A leucine on a β-strand of the target sits where the binder's CDR2 and CDR3 loops meet, and both loops lean on it. The target is an RNA-binding protein from Oscillospiraceae, or possibly one domain of it, and the binder is a nanobody. All structures and outcomes here are computed predictions, with nothing measured in an experiment.

Target sequence: MAKKKEEAKALLYKGRQLVKRGNVIIYGDACDKYYLRMTILKTKMVEDVEVATYIYIELISSADDKTVKKAERQDMYEALDIGGFWLEEALGAN

Starting nanobody: QVQLQESGGGLVQAGGSLRLSCAASGSDFSGAGMGWYRQAPGKQREFVAISWDGLTFYAGSVKGRFTISRDNAKNTVYLQMNSLEPEDTAVYYCNVNRGLREYWGQGTQVTVSA

Predicted starting complex, target first:
Amino acid sequence: MAKKKEEAKALLYKGRQLVKRGNVIIYGDACDKYYLRMTILKTKMVEDVEVATYIYIELISSADDKTVKKAERQDMYEALDIGGFWLEEALGAN
Amino acid sequence: QVQLQESGGGLVQAGGSLRLSCAASGSDFSGAGMGWYRQAPGKQREFVAISWDGLTFYAGSVKGRFTISRDNAKNTVYLQMNSLEPEDTAVYYCNVNRGLREYWGQGTQVTVSA
């Protein structure tokens, strides 16, 4: 029995799913060969809204859940930009 | 059915400000992702800002100039656009994500003259 709908924590971004659980965001689909995991390590309030200011980014192999690439960014958009590039490159390779 | 009504666009001189609004109806969107994209002539639609699950993030080109906010009681998202520049000229689209369903507004034109 679901007490709360999962759709409240999902977002489509550039055609792929973002799913947030706590401070962890999964981008892409775990059924694909790779997915992106972003961990929000710091935030700050800017004009009464919360903005991520330190994000750890990992490209994950779905076969064994091991990190293939990693980086840190201080901005969520930049994190998604580099992570998205990694993901597209990895899913496009044989 | 979900309906999105954007407003607040218009013509403004460089350095000016505009505030966009997008009211969502037809469901409760308090937990949804709500945000803005824009499309300039001859370009792909690009991300501007989003408010989602208590988190906010902005495209680099608007960070520090634009502020997104929302009123969950009214299912409305706002975009305060300050220090506008001619390159901000575009049709701005409201975007709402609920349950992996994506909804788009009709768009509102923002034109920034030099």

Numbering runs sequentially along each chain and follows no antibody scheme. Every substitution is made in the parent, meaning the best nanobody so far.

## Position 55

Q: Binder L55, in CDR2, rests against target I40, V51 and A52. What does L to E at position 55 do?

A: The modelled interaction gets much weaker, and the parent stays. The variant has no reliable placement on the target. A carboxylate is probably costly to bury in this nonpolar patch.

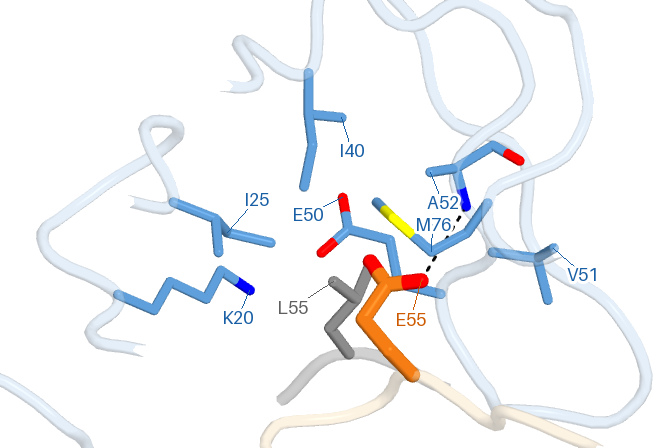
L to E at position 55, old side chain gray and new orange, with target K20, I40, V51 and A52 among the residues in blue. Only one of the repeated predictions is pictured each time, with dashes for its possible hydrogen bonds; the discussion ignores those that don't recur across predictions.

## Position 99

Q: Binder G99, in CDR3, has no consistent contact with the target. Does G to N at position 99 matter?

A: Predicted stability is about the same, so the parent is kept. Asparagine finds no lasting partner either, which probably explains the indifference.

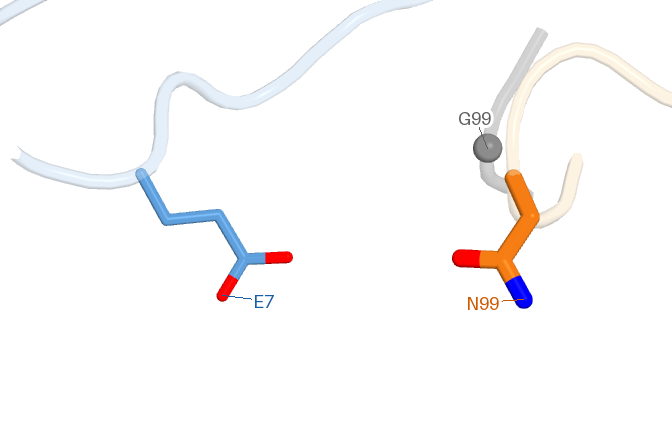
G to N at position 99, with target E7.

## Positions 52, 57, 98 and 102

Q: Binder W52 lies against target K9, A10, L11, L18 and K20. Binder F57 touches target M76 and L80, binder E102 touches target L12, and binder R98 has no steady partner. What follows from W to R at position 52, F to T at 57, R to K at 98 and E to D at 102?

A: The set is predicted to destabilize the complex greatly and is dropped. No dependable arrangement emerges. Losing two aromatic surfaces is a plausible cause, but no substitution is tested alone.

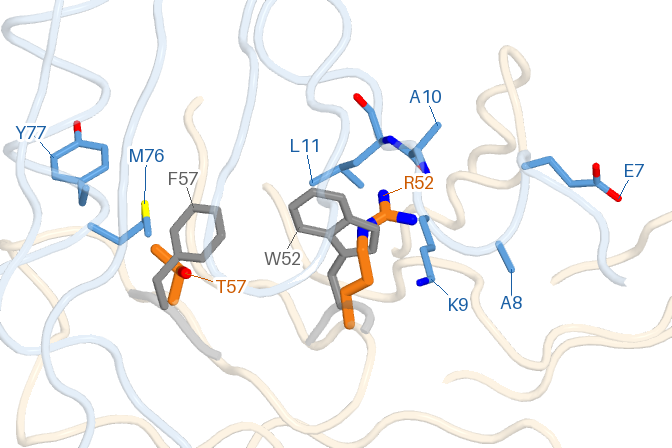
W to R at position 52 and F to T at 57, laid onto the parent's pose, with target K9, A10, L11, M76 and Y77.

## Positions 33 and 100

Q: Binder G33, in CDR1, grazes target L11, while binder L100, in CDR3, contacts target A10 and Q17. How does G to S at position 33 fare alongside L to G at 100?

A: The modelled interaction gets weaker, and neither is kept. The variant cannot be placed with confidence. Glycine may cost packing and loosen CDR3, or serine may crowd the interface.

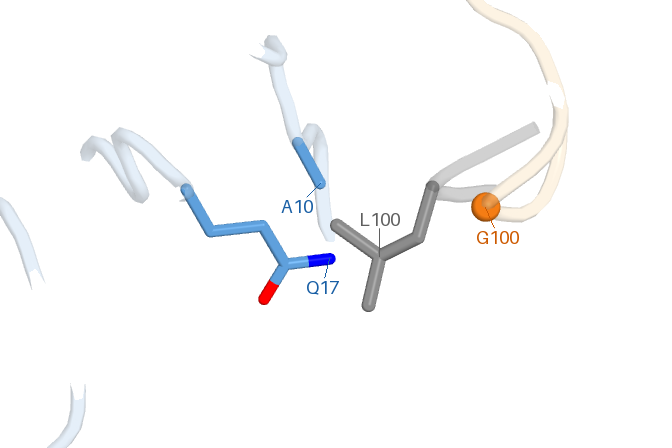
L to G at position 100, with target A10 and Q17.

## Position 55 again

Q: The parent's L55 still sits on target I40, V51 and A52. What about L to F at position 55?

A: This is predicted to destabilize the complex, so leucine stays. The ring touches target K20, I40, E50 and A52 but not V51, and binder A59 leaves target Y77. Taken with the glutamate result, this suggests that the patch selects for shape as well as nonpolar character.

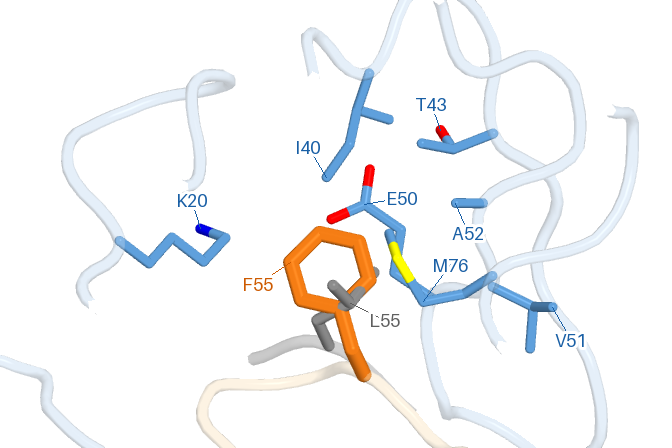
L to F at position 55, with target K20, I40, E50, V51 and A52.

## Position 57

Q: Binder F57, in CDR2, leans on target M76 and L80. What does F to I at position 57 bring?

A: The modelled interaction gets stronger, and this variant becomes the parent. Isoleucine keeps target M76 and trades L80 for Y77, while binder N97 loses its packing against target L12. A compact, branched side chain may fit this helical surface better than a flat ring.

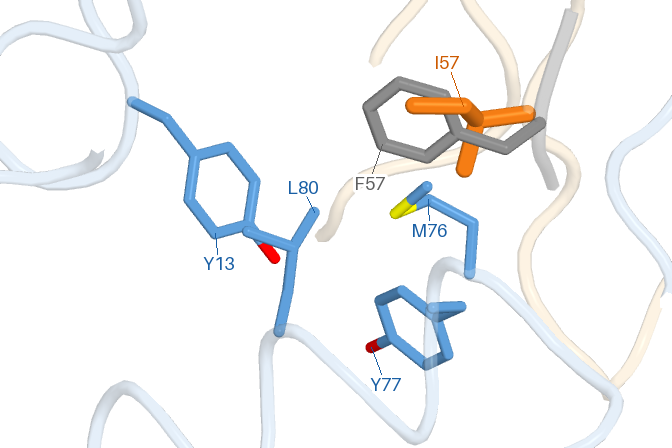
F to I at position 57, with target Y13, M76, Y77 and L80.

## Position 97

Q: Binder N97, in CDR3, touches target L11 and hydrogen-bonds to the backbone of target L12. What happens with N to W at position 97?

A: A large destabilization is predicted, and asparagine remains. No trustworthy docked structure results. The bulky indole probably cannot reproduce the small amide's hydrogen bond in the space available.

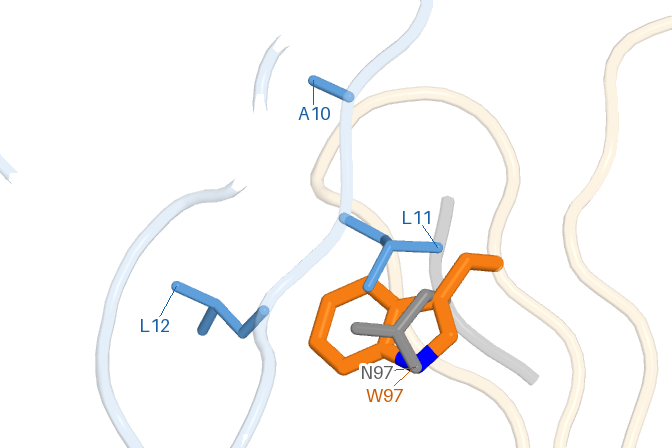
N to W at position 97, with target A10, L11 and L12.

## Positions 56 and 58

Q: Binder T56 touches target V49 and shares a backbone hydrogen bond with target E50. Binder Y58 skims target V49, V51, D75 and Y77. What comes of T to G at position 56 with Y to F at 58?

A: The modelled interaction gets much stronger, and both are carried forward. Binder G56 keeps the bond to target E50, and the phenylalanine remains peripheral. Binder G54 gains its own backbone bond to target E50, and binder I68 meets target V49, although packing is lost at target A52 and between binder A59 and target Y77. Glycine may let CDR2 settle along the target strand, but the credit belongs to the pair.

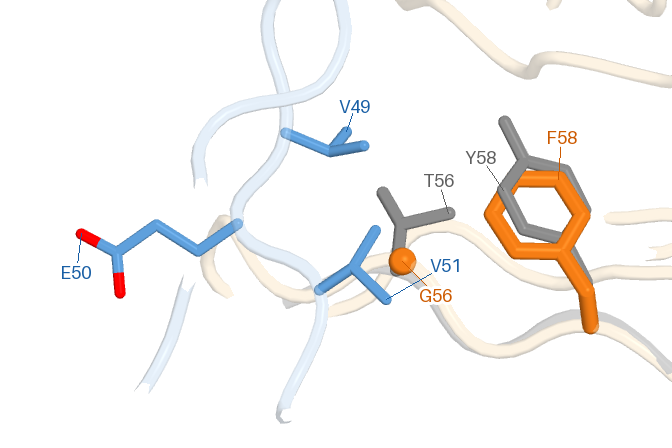
T to G at position 56 and Y to F at 58, with target V49, E50 and V51.

## Positions 31, 52, 57 and 97

Q: Binder G31 brushes target K9, and binder W52 covers target K9, A10, L11, L18, K20 and I25. Binder I57 meets target M76 and Y77, and binder N97 engages target L11 and L12. What results from G to W at position 31, W to M at 52, I to M at 57 and N to I at 97?

A: Together they are predicted to destabilize the complex severely, so the parent stands. The variant's position is uncertain. Removal of the broad indole at 52 and of the amide at 97 are reasonable suspects, though the effects cannot be separated.

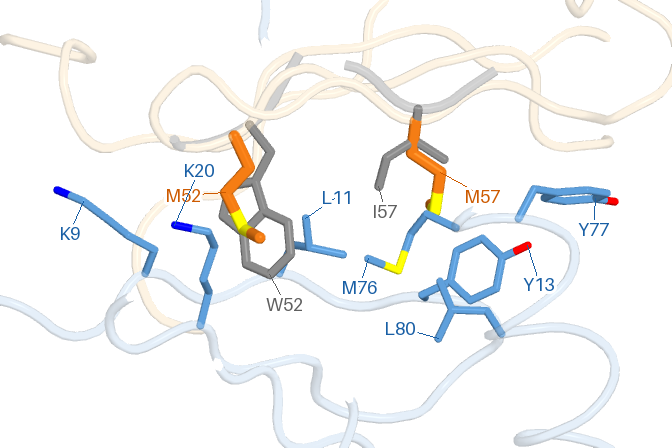
W to M at position 52 and I to M at 57, with target K9, L11, K20, M76 and Y77.

## Positions 31, 53, 98 and 102

Q: Binder D53 touches target K9 and forms a salt bridge with target K20, and binder E102 rests on target L12. Binder G31 and R98 graze target K9 and A10, respectively. What results from G to D at position 31, D to G at 53, R to W at 98 and E to L at 102?

A: The combination is predicted to stabilize the complex and becomes the parent. The backbone of binder G53 hydrogen-bonds to target K20, binder L55 reaches target E50, and binder S69 takes over from T67 at target E47, forming a hydrogen bond. Yet binder D31 sits near the like charge of target E7, the tryptophan has no steady partner, and the new leucine hardly reaches target L12. The gains may outweigh these costs, but the contacts give no clear explanation.

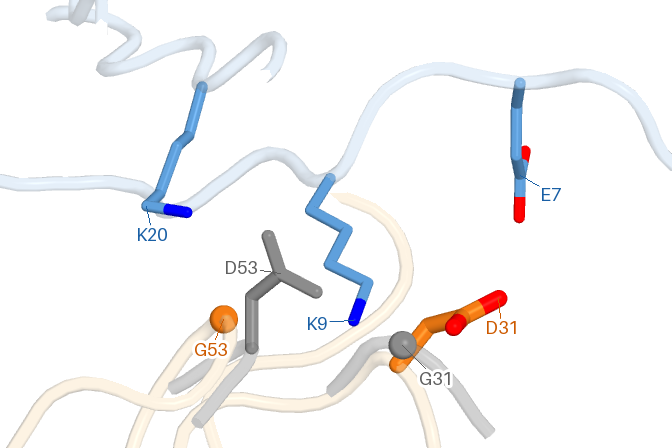
D to G at position 53 and G to D at 31, with target E7, K9 and K20.

## Positions 53, 59, 97 and 102

Q: Binder G53 and N97 hydrogen-bond to target K20 and L12, respectively, while binder A59 and L102 lightly touch target Y77 and L12. What follows from G to L at position 53, A to P at 59, N to P at 97 and L to F at 102?

A: The modelled interaction gets much weaker, and the set is discarded. The new side chains contact target K20, Y77, L11 and L12, in that order, but both hydrogen bonds vanish and binder L100 leaves target Q17. Proline's lack of a polar side chain at 97 may contribute, though this variant does not isolate it.

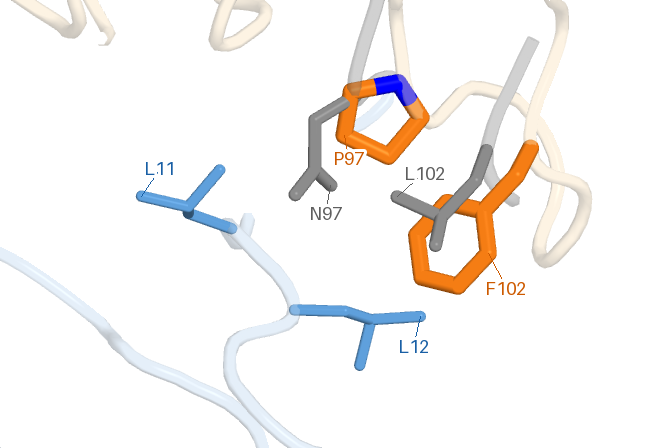
N to P at position 97 and L to F at 102, with target L11 and L12.

## Position 54

Q: Binder G54 pairs its backbone with that of target E50. What does G to Y at position 54 do?

A: It is predicted to destabilize the complex, so glycine stays. Tyrosine keeps the pairing, lies against target E50 and hydrogen-bonds to the backbone of target G22. However, binder I50 loses target L11, and binder G53 loses its bond to target K20. Accommodating a side chain here probably shifts the loop.

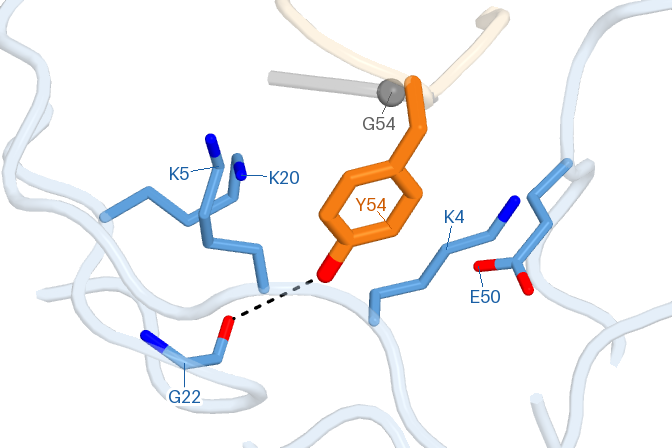
G to Y at position 54, with target K20, G22 and E50.

## Position 97 again

Q: Binder N97 touches target L11 and L12 and bonds to the latter's backbone. How does N to L at position 97 fare?

A: The modelled interaction gets far weaker, and the parent is retained. Leucine contacts both target leucines but makes no hydrogen bond. Binder L100 also leaves target Q17, while binder W52 gains target V19. Since leucine is close to asparagine in size, the missing bond is the likely cause, consistent with the other replacements here.

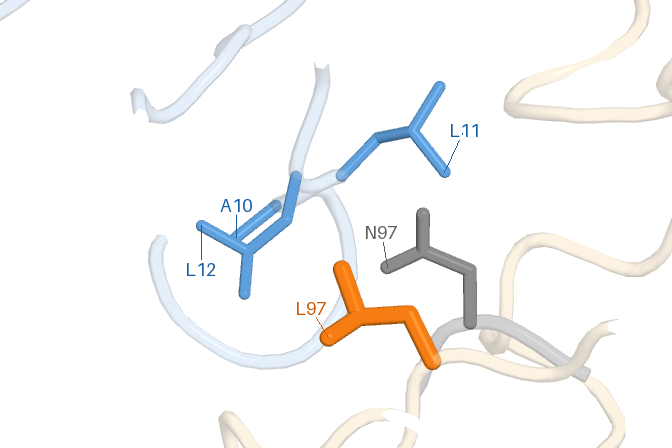
N to L at position 97, with target A10, L11 and L12.

## Position 59

Q: Binder A59, in CDR2, only just reaches target Y77. What is the effect of A to S at position 59?

A: The modelled interaction is essentially unchanged, and alanine is kept. Serine makes fuller contact with target Y77, but that contact apparently contributes little.

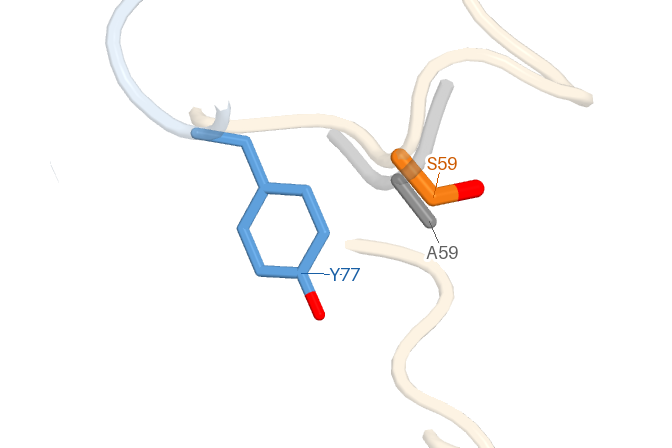
A to S at position 59, with target Y77.

## Position 53

Q: The backbone of binder G53 hydrogen-bonds to target K20. What happens with G to K at position 53?

A: Predicted stability holds about level, and the parent stays. Lysine lies against target K20 in place of the bond. Binder W52 trades target K9 and A10 for V19, and binder T67 and L100 gain target E47 and E7, respectively. Gains and losses seem to cancel.

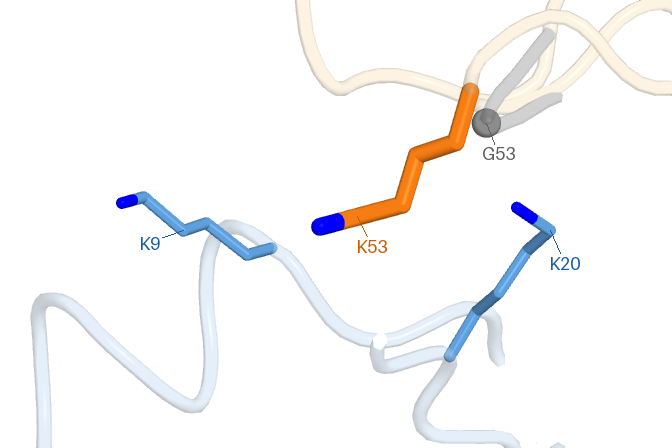
G to K at position 53, with target K9 and K20.

## Positions 54 and 58

Q: Binder G54 bonds to the backbone of target E50, and binder F58 skims target V51 and Y77. What comes of G to P at position 54 with F to V at 58?

A: The pair is predicted to destabilize the complex greatly and is not adopted. The bond to target E50 persists, and valine grazes target D75 and Y77. Binder I50, W52 and G53 lose their contacts with target L11, A10 and K20, respectively. The resemblance to the tyrosine variant suggests a distorted loop, though valine may share the blame.

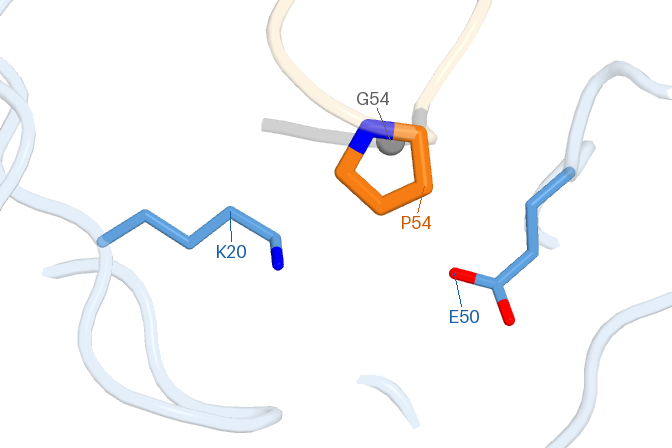
G to P at position 54, with target K20 and E50.

## What this target wants

The best design overall carries F to I at position 57, T to G at 56, Y to F at 58, G to D at 31, D to G at 53, R to W at 98 and E to L at 102. Its modelled interaction is much stronger than the starting nanobody's, and its interface is predicted with confidence.

Final nanobody: QVQLQESGGGLVQAGGSLRLSCAASGSDFSDAGMGWYRQAPGKQREFVAISWGGLGIFAGSVKGRFTISRDNAKNTVYLQMNSLEPEDTAVYYCNVNWGLRLYWGQGTQVTVSA

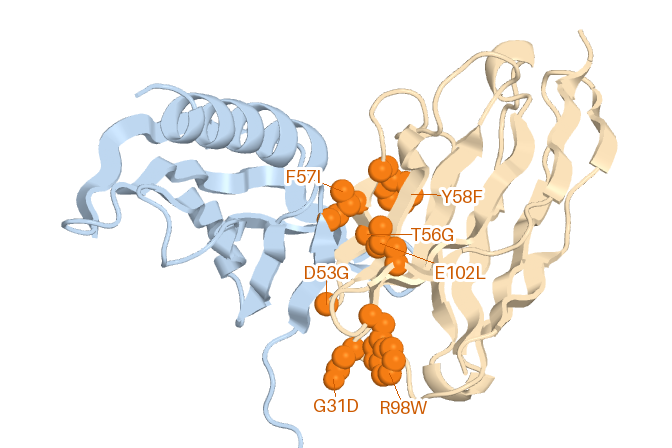
The whole final complex, target pale blue and binder pale orange, with side chains that differ from the start as orange spheres.

The predictions favor a CDR2 that combines nonpolar anchors with glycines. Leucine at 55 suits the patch around target I40, and isoleucine at 57 suits target M76 and Y77. Tryptophan at 52 covers the surface around target L11 and K20, although it is never replaced alone. Glycines at 54 and 56 pair with the backbone of target E50.

In CDR3, the predictions favor asparagine at 97, bonded to the backbone of target L12. The framework adds polar contacts, including binder K63 with target D75 and binder S69 with target E47. Binder positions 53, 59 and 99 tolerate the single substitutions tried.

The predictions argue against glutamate or phenylalanine at 55, nonpolar replacements at 97, and bulky or, less certainly, rigid residues at 54.